Side-chain replacements in a nanobody against Legionella BamB

The target is outer membrane protein assembly factor BamB from Legionella clemsonensis.

Target sequence: MWRKPASVYKNMAIDDTTLYITDSDDVVWAINRQNGQVNWKQVALKARGLTEPVLMDNRVIVGDKTGLLHVLAKSNGNLISRAQLGGAITTAPSISRNNIYVMTSNGKLNRFSVS

Starting nanobody, numbered sequentially along the chain: EVQLVESGGGLVQAGGFLRLSCELRGSTFRNAVMAWFRQAPGKEREFVAGMLGLINYGEFVKGRFTISRDNAKSTVYLQMSSLKPEDTAIYFCARRLIQEITINPEDYDYWGRGTQVTVSS

Predicted complex (target, then binder):
């Protein structure tokens, strides 16, 4: 089935070639959108309560319920960096220009830039 | 053997500028978190800025400071502008090998001796 329910769209991001998904086990997948082949998967984040992924340049960004912001390389899914926030991240980060905006469950807005 | 060497502190008037530098010697710099903390008299050590891929600032910074790094020189910088008397503190450089930026001083594995910044009114 080539089309998915609307709830699946909340768990994914897309670029010209690739679909990025957080699944229900908190595995992050990169899938070729033309043929469905798996380019990579990141399993080290299992059970962290991941947000849907967002894309920024060559990065895939997810937050988790323990308050970590994870930055993965788009090309291979490997960890580039993490940042610890003061509360759970339950909504997907927002991207604007060179900034990442993250709301934590305690109502605090956090802003990161990338270098 | 691992050493962090801060420089660039000093006395400056309110509204002024300073650029702090911190060179890491004796260890790999490129994939480490580099951070600045500060400690005013009678206060706890406070996170100022940290970077590795991501850049994070303490809430009080409000756009006045910029952290940057030069991997070729194994050096991290803190460009400080619009300085206020309440920015008076000893500024410390810190390094963490774990690729996770944290505001908690206890999580950093090496520290410089600090450089004094004094902002007069």
């Amino acid at each position: 089935m080539w089309r998915k329910p609307a709830s699946v769209y909340k768990n994914m991001a897309i670029d010209d070639t690739t679909l990025y998904i957080t699944d229900s086990d908190d595995v992050v997948w990169a899938i070729n959108r033309q043929n469905g082949q798996v380019n990579w998967k990141q399993v080290a984040l299992k059970a962290r309560g991941l947000t849907e992924p967002v894309l920024m340049d060559n990065r895939v960004i997810v937050g988790d319920k323990t308050g970590l912001l994870h930055v993965l390389a788009k090309s291979n899914g490997n960890l580039i960096s993490r940042a610890q926030l003061g509360g759970a991240i339950t909504t997907a980060p927002s991207i604007s220009r060179n900034n990442i905006y993250v709301m934590t469950s305690n109502g605090k807005l956090n802003r990161f830039s990338v270098s | 053997e691992v050493q962090l060497v801060e420089s660039g502190g000093g006395l400056v008037q309110a509204g002024g500028f300073l650029r702090l530098s911190c060179e890491l010697r004796g260890s790999t710099f490129r994939n480490a978190v580099m951070a600045w903390f500060r400690q005013a008299p009678g206060k706890e050590r406070e996170f100022v800025a940290g970077m590795l891929g991501l850049i994070n600032y303490g809430e009080f910074v409000k756009g006045r400071f910029t952290i940057s790094r030069d991997n070729a020189k194994s050096t991290v910088y803190l460009q400080m502008s619009s300085l206020k008397p309440e920015d008076t503190a000893i500024y410390f450089c810190a390094r963490r090998l774990i690729q996770e930026i944290t505001i908690n001083p206890e999580d950093y594995d090496y520290w410089g001796r600090g450089t004094q910044v004094t902002v007069s009114s």

Every structure and binding outcome here is a computational prediction, and none comes from an assay.

The first candidate changes the binder's glutamate 59 to tryptophan, in CDR2. All told, this variant is predicted to bind more weakly than the starting design. Glu59 forms a salt bridge with the target's Lys108, which a neutral indole cannot keep. The variant has no reliable pose, so the lost charge pair is only a plausible cause. The starting design remains the reference.

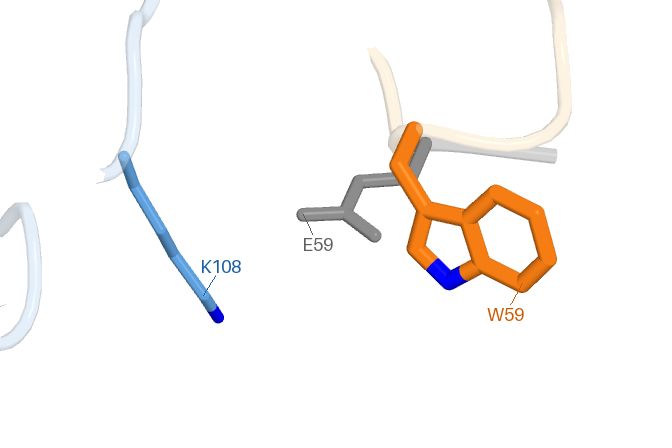
Glutamate 59 to tryptophan beside Lys108, with the old side chain in gray, the new one in orange and target residues in blue. Throughout, dashed lines are the polar contacts of just the one model drawn; the discussion ignores those that don't recur across predictions.

Changing glutamate 100 to valine, in CDR3, renders the binder far more potent in the prediction. Glu100 lies against the target's Leu68 and Arg82, whereas valine lies along the strand at Arg82, Ala83 and Gln84. Valine favors extended backbones, which may suit this spot. Elsewhere, the binder's Leu54 gains a backbone hydrogen bond to the target's Ser81, and its Gln99 loses a bond to the backbone of the target's Ile80. This candidate becomes the reference.

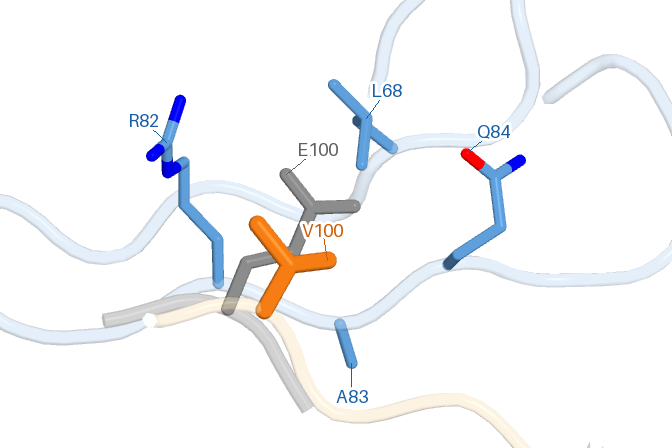
Glutamate 100 to valine, with the target's Leu68, Arg82, Ala83 and Gln84.

With isoleucine 55 changed to glutamate, in CDR2, computed affinity declines sharply relative to the reference. Ile55 pairs its backbone with that of the target's Ser113 and rests its side chain against Ser115. The variant cannot be placed with confidence, but a flexible, charged side chain is probably a poor substitute for a branched hydrocarbon here. Ile55 stays.

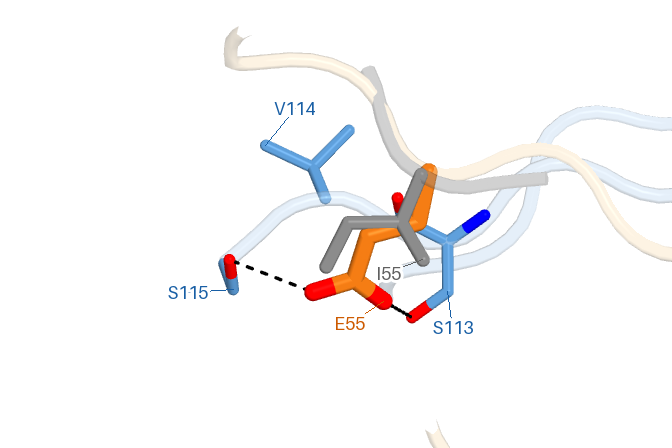
Isoleucine 55 to glutamate, with the target's Ser113, Val114 and Ser115.

The predicted effect of leucine 54 to tyrosine is strongly negative. In the reference, Leu54 nestles among the target's Leu69, Val71, Ser81, Arg82 and Phe112, and makes its backbone hydrogen bond to Ser81. No dependable pose emerges for the variant. A long, rigid ring with a polar tip may not fit this largely hydrophobic site, and the replacement is dropped.

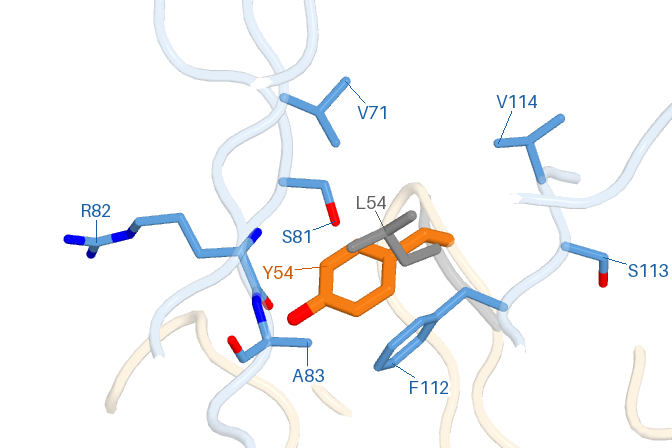
Leucine 54 to tyrosine, laid onto the earlier design's pose, near the target's Val71, Ser81, Arg82 and Phe112.

Isoleucine 55 to threonine seems, in the model, to diminish affinity greatly. Threonine keeps the backbone pairing with the target's Ser113 but loses the contact with Ser115, and the binder's Leu54 no longer touches the target's Arg82. Threonine is branched like isoleucine, but smaller and more polar. Taken with the glutamate result, this suggests that the position needs nonpolar bulk as well as backbone pairing. The reference is unchanged.

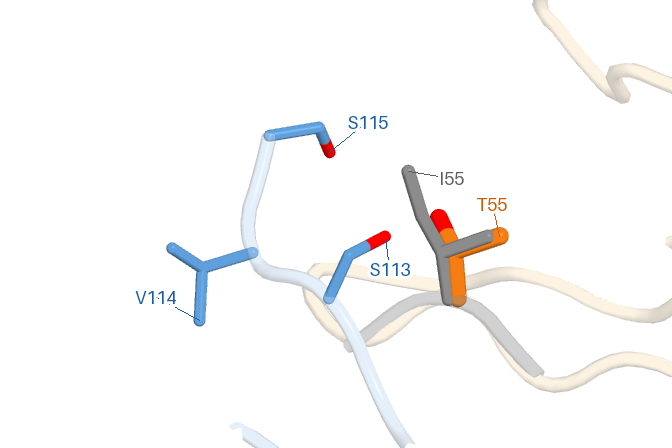
Isoleucine 55 to threonine, alongside the target's Ser113, Val114 and Ser115.

Asparagine 56 to tyrosine, also in CDR2, makes predicted binding stronger. Asn56 simply rests against the target's Phe112. Tyrosine keeps that contact, adds one with Arg111, and hydrogen bonds to Lys108 and Asn110. The ring presumably covers more surface while carrying its hydroxyl out to polar partners that asparagine does not reach. The new reference carries both Tyr56 and Val100.

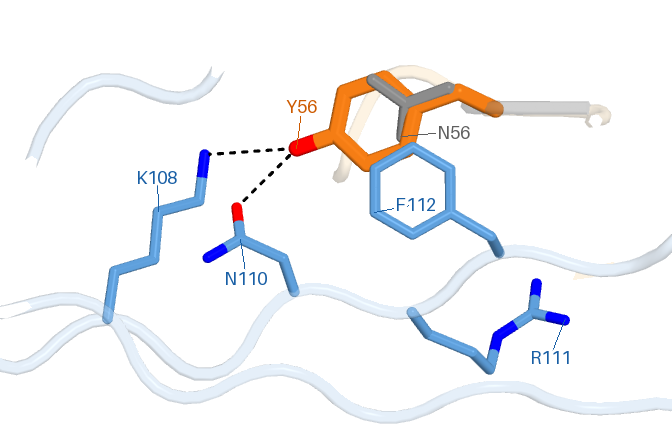
Asparagine 56 to tyrosine, with the target's Lys108, Asn110, Arg111 and Phe112.

Next comes glutamine 99 to proline, in CDR3, and the variant is expected to bind more weakly. Both residues only graze the target's Arg82, so the contacts do not explain the decline. Proline restricts the backbone and has no amide hydrogen, which might disturb the stretch leading into the binder's Val100 and Ile101. Gln99 is retained.

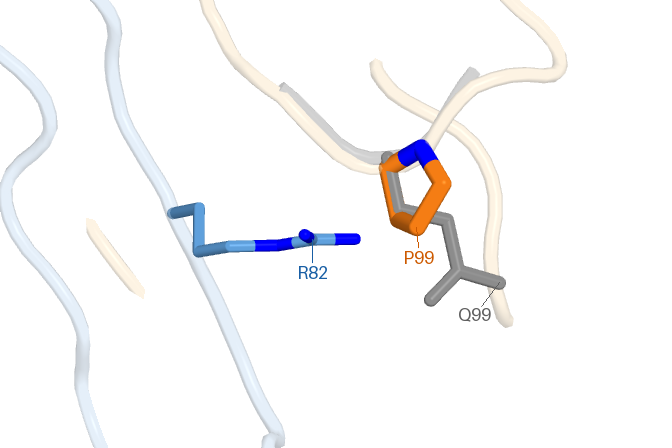
Glutamine 99 to proline, next to the target's Arg82.

Leucine 54 to tryptophan renders the binder much less potent in the calculation. Leucine sits against the target's Val71, Ser81, Arg82 and Phe112, while the tryptophan variant has no trustworthy pose. Tryptophan offers plenty of hydrophobic surface, so that property alone does not appear to be enough. As with tyrosine, the likely difficulty is size or shape, and Leu54 stays.

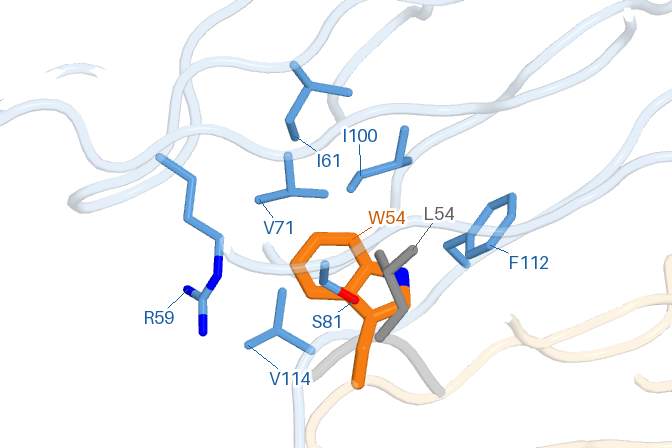
Leucine 54 to tryptophan, amid target residues including Val71, Ser81, Ile100, Phe112 and Val114.

In silico, changing valine 100 to glutamine lowers affinity relative to the reference. Glutamine keeps the contacts with the target's Arg82 and Ala83 but trades Gln84 for Leu68, a residue the original glutamate also touches. The binder's Gln99 gains backbone pairing with Arg82, but its Leu54 loses the Ser81 bond and the Arg82 contact, and its Tyr56 leaves the target's Arg111.

Since neutral glutamine also trails valine, removing glutamate's charge is probably not the whole benefit, and the short, branched, nonpolar side chain likely matters. Val100 is kept.

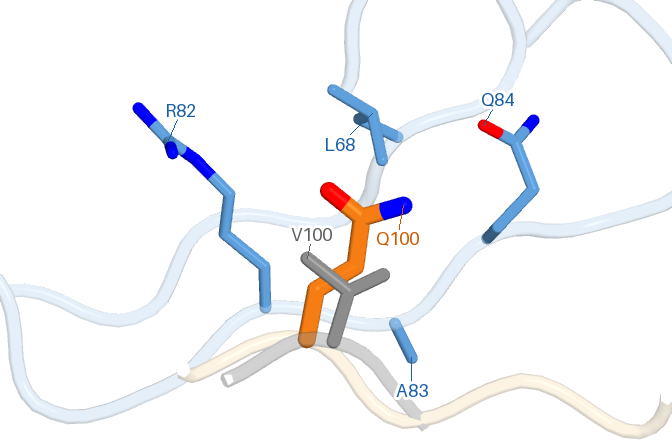
Valine 100 to glutamine, with the target's Leu68, Arg82, Ala83 and Gln84.

The computed effect of leucine 54 to threonine is strongly negative. Threonine is shorter and more polar, and would be hard pressed to span the target's Val71 and Phe112 as leucine does. The variant's pose is uncertain, so an underfilled site is an inference, but excess bulk cannot account for this result. The reference stands.

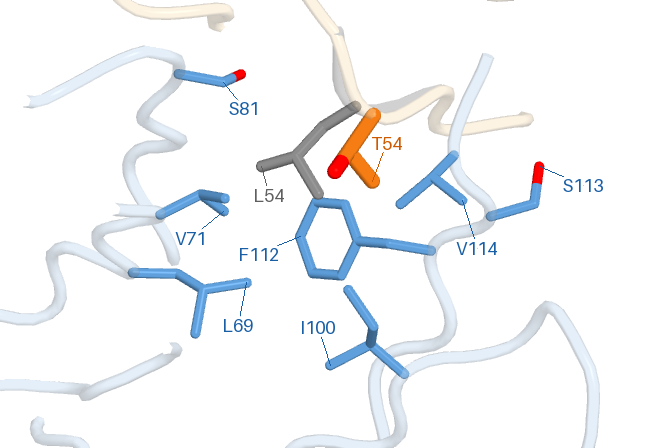
Leucine 54 to threonine, laid onto the earlier design's pose, near the target's Leu69, Val71, Ser81 and Phe112.

Leucine 54 to serine appears to cut predicted affinity steeply, again without a reliable pose. Serine could in principle keep the backbone bond to the target's Ser81, but it offers almost no nonpolar surface to Val71 and Phe112. With larger aromatic and smaller polar residues both faring badly, the site seems to need a hydrophobic side chain of about leucine's size and shape. Leucine is retained.

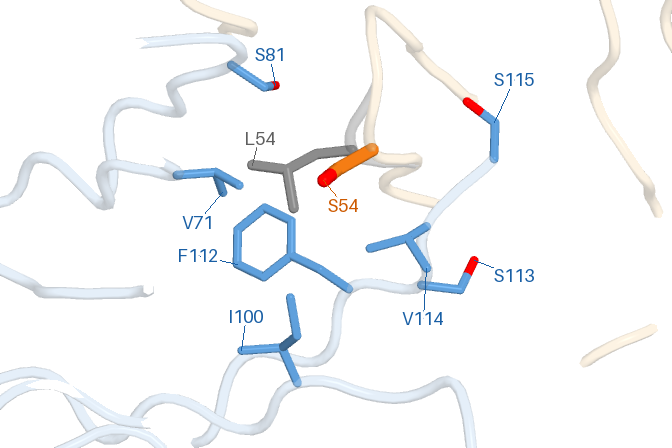
Leucine 54 to serine, laid onto the earlier design's pose, near the target's Val71, Ser81, Ile100 and Phe112.

Isoleucine 101 to tyrosine, in CDR3, makes modelled binding much weaker. Ile101 pairs its backbone with the target's Arg82 and Gln84 and sets its side chain against Ala83, like a strand joining the edge of a sheet. The variant yields no convincing pose. A bulky ring may be incompatible with such a close approach of the backbones, and Ile101 stays.

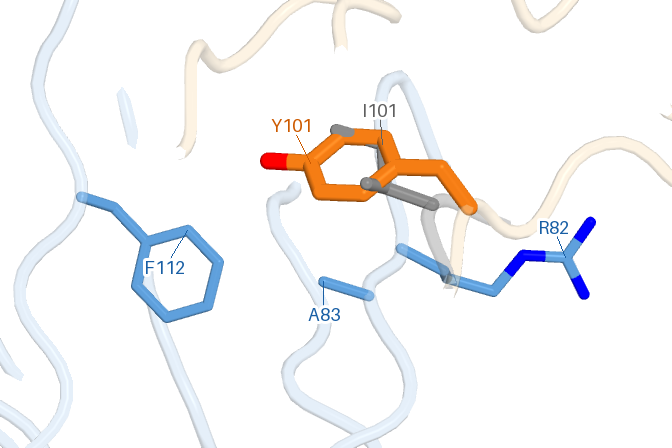
Isoleucine 101 to tyrosine, with the target's Arg82, Ala83 and Phe112.

For tyrosine 56 to phenylalanine, the prediction is that the variant binds far more weakly. Phenylalanine still touches the target's Phe112 and picks up Leu85, but the hydrogen bonds to Lys108 and Asn110 are gone, along with the Arg111 contact. The two side chains differ only by a hydroxyl, so this is good evidence that tyrosine's advantage depends on that group. The reference keeps Tyr56.

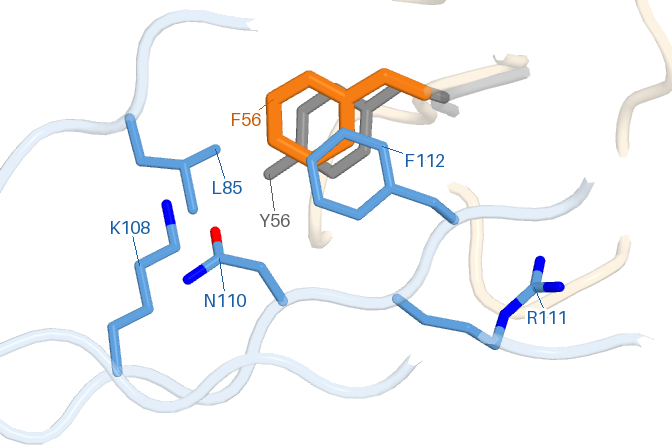
Tyrosine 56 to phenylalanine, with the target's Leu85, Lys108, Asn110, Arg111 and Phe112.

Leucine 52 to threonine, in CDR2, leaves the binder less potent in the model. Leu52 makes a backbone hydrogen bond to the target's Ser81, whereas Thr52 makes one to Ser115, and the binder's Gln99 gains backbone pairing with the target's Arg82. The switch of partner hints at a shifted loop, though the contacts give no clear reason why that should be worse. The replacement is not carried forward.

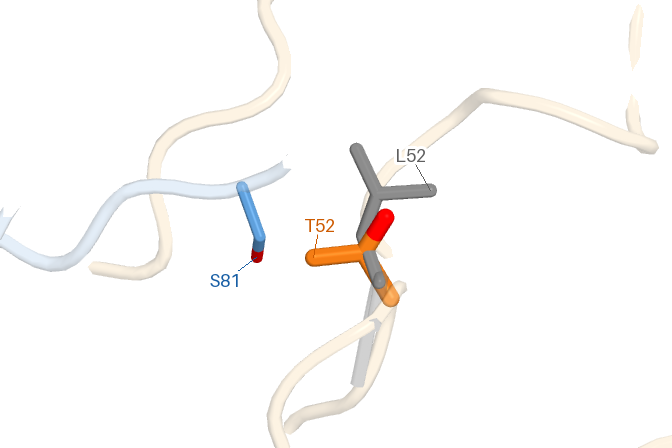
Leucine 52 to threonine, beside the target's Ser81.

With isoleucine 103 changed to arginine, in CDR3, computed affinity improves over the reference. Ile103 has no consistent contact with the target, and Arg103 sits near the target's Lys108, a like charge that would ordinarily repel it. That contact does not explain the gain.

The benefit may be indirect. The binder's Tyr57 gains backbone pairing and close contact with the target's Arg111, while its Tyr56 moves from Arg111 to lie against Asn110, and its Leu54 loses touch with the target's Arg82. This candidate becomes the reference, adding Arg103 to Tyr56 and Val100.

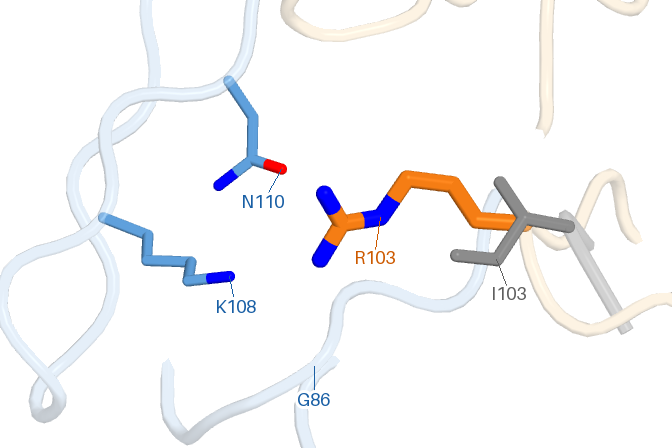
Isoleucine 103 to arginine, with the target's Gly86, Lys108 and Asn110.

The predicted effect of tyrosine 57 to tryptophan, in CDR2, is about neutral. Both residues pair backbones with the target's Arg111, lie against Arg111 and Phe112, and hydrogen bond to Ser113, although tryptophan fits less closely against Ser113. The binder's Arg103 gains a bond to the backbone of the target's Leu85, while its Gly53 loses its bonds to Ser115 and its Leu54 loses side-chain contact with Ser81. These changes may roughly cancel, and Tyr57 stays.

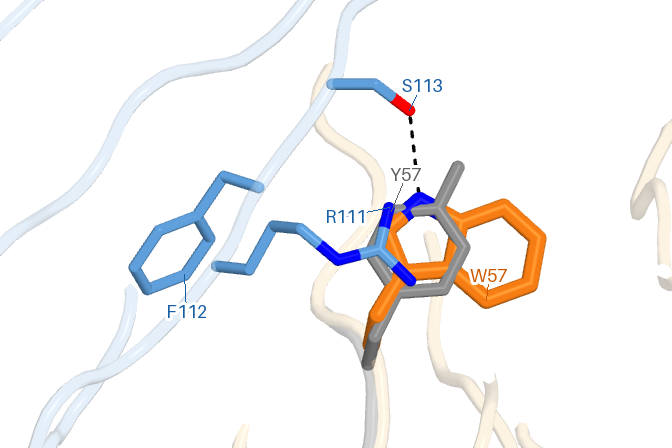
Tyrosine 57 to tryptophan, with the target's Arg111, Phe112 and Ser113.

The best design overall combines glutamate 100 to valine, asparagine 56 to tyrosine and isoleucine 103 to arginine. It is predicted to bind far better than the starting nanobody, with a confidently modelled interface.

Final sequence: EVQLVESGGGLVQAGGFLRLSCELRGSTFRNAVMAWFRQAPGKEREFVAGMLGLIYYGEFVKGRFTISRDNAKSTVYLQMSSLKPEDTAIYFCARRLIQVITRNPEDYDYWGRGTQVTVSS

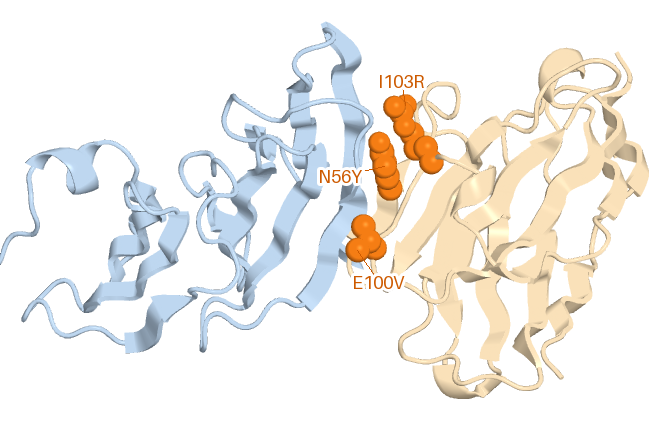
The whole final complex, with the target in pale blue, the binder in pale orange and the side chains that differ from the start as orange spheres.

The predictions favor a binder that pairs its backbone with two target strands. In CDR2, Gly53, Ile55 and Tyr57 pair with the target's Ser115, Ser113 and Arg111, while the backbones of Leu52 and Leu54 bond to the target's Ser81. In CDR3, Ile101 pairs with the target's Arg82 and Gln84.

Among the binder's side chains, the predictions favor leucine at 54 against the target's Val71 and Phe112, and branched nonpolar residues along the strands: isoleucine at 55 and 101, and valine at 100. Position 56 does best with tyrosine, whose ring meets the target's Phe112 and whose hydroxyl can bond to Asn110. Position 57 accepts either tyrosine or tryptophan, and arginine helps at 103 for reasons that remain unclear.

The largest predicted penalties come from aromatic or small polar residues at 54, glutamate or threonine at 55, tyrosine at 101, and removal of the hydroxyl at 56. The predictions also argue against long polar side chains at 100, threonine at 52, tryptophan at 59 and proline at 99.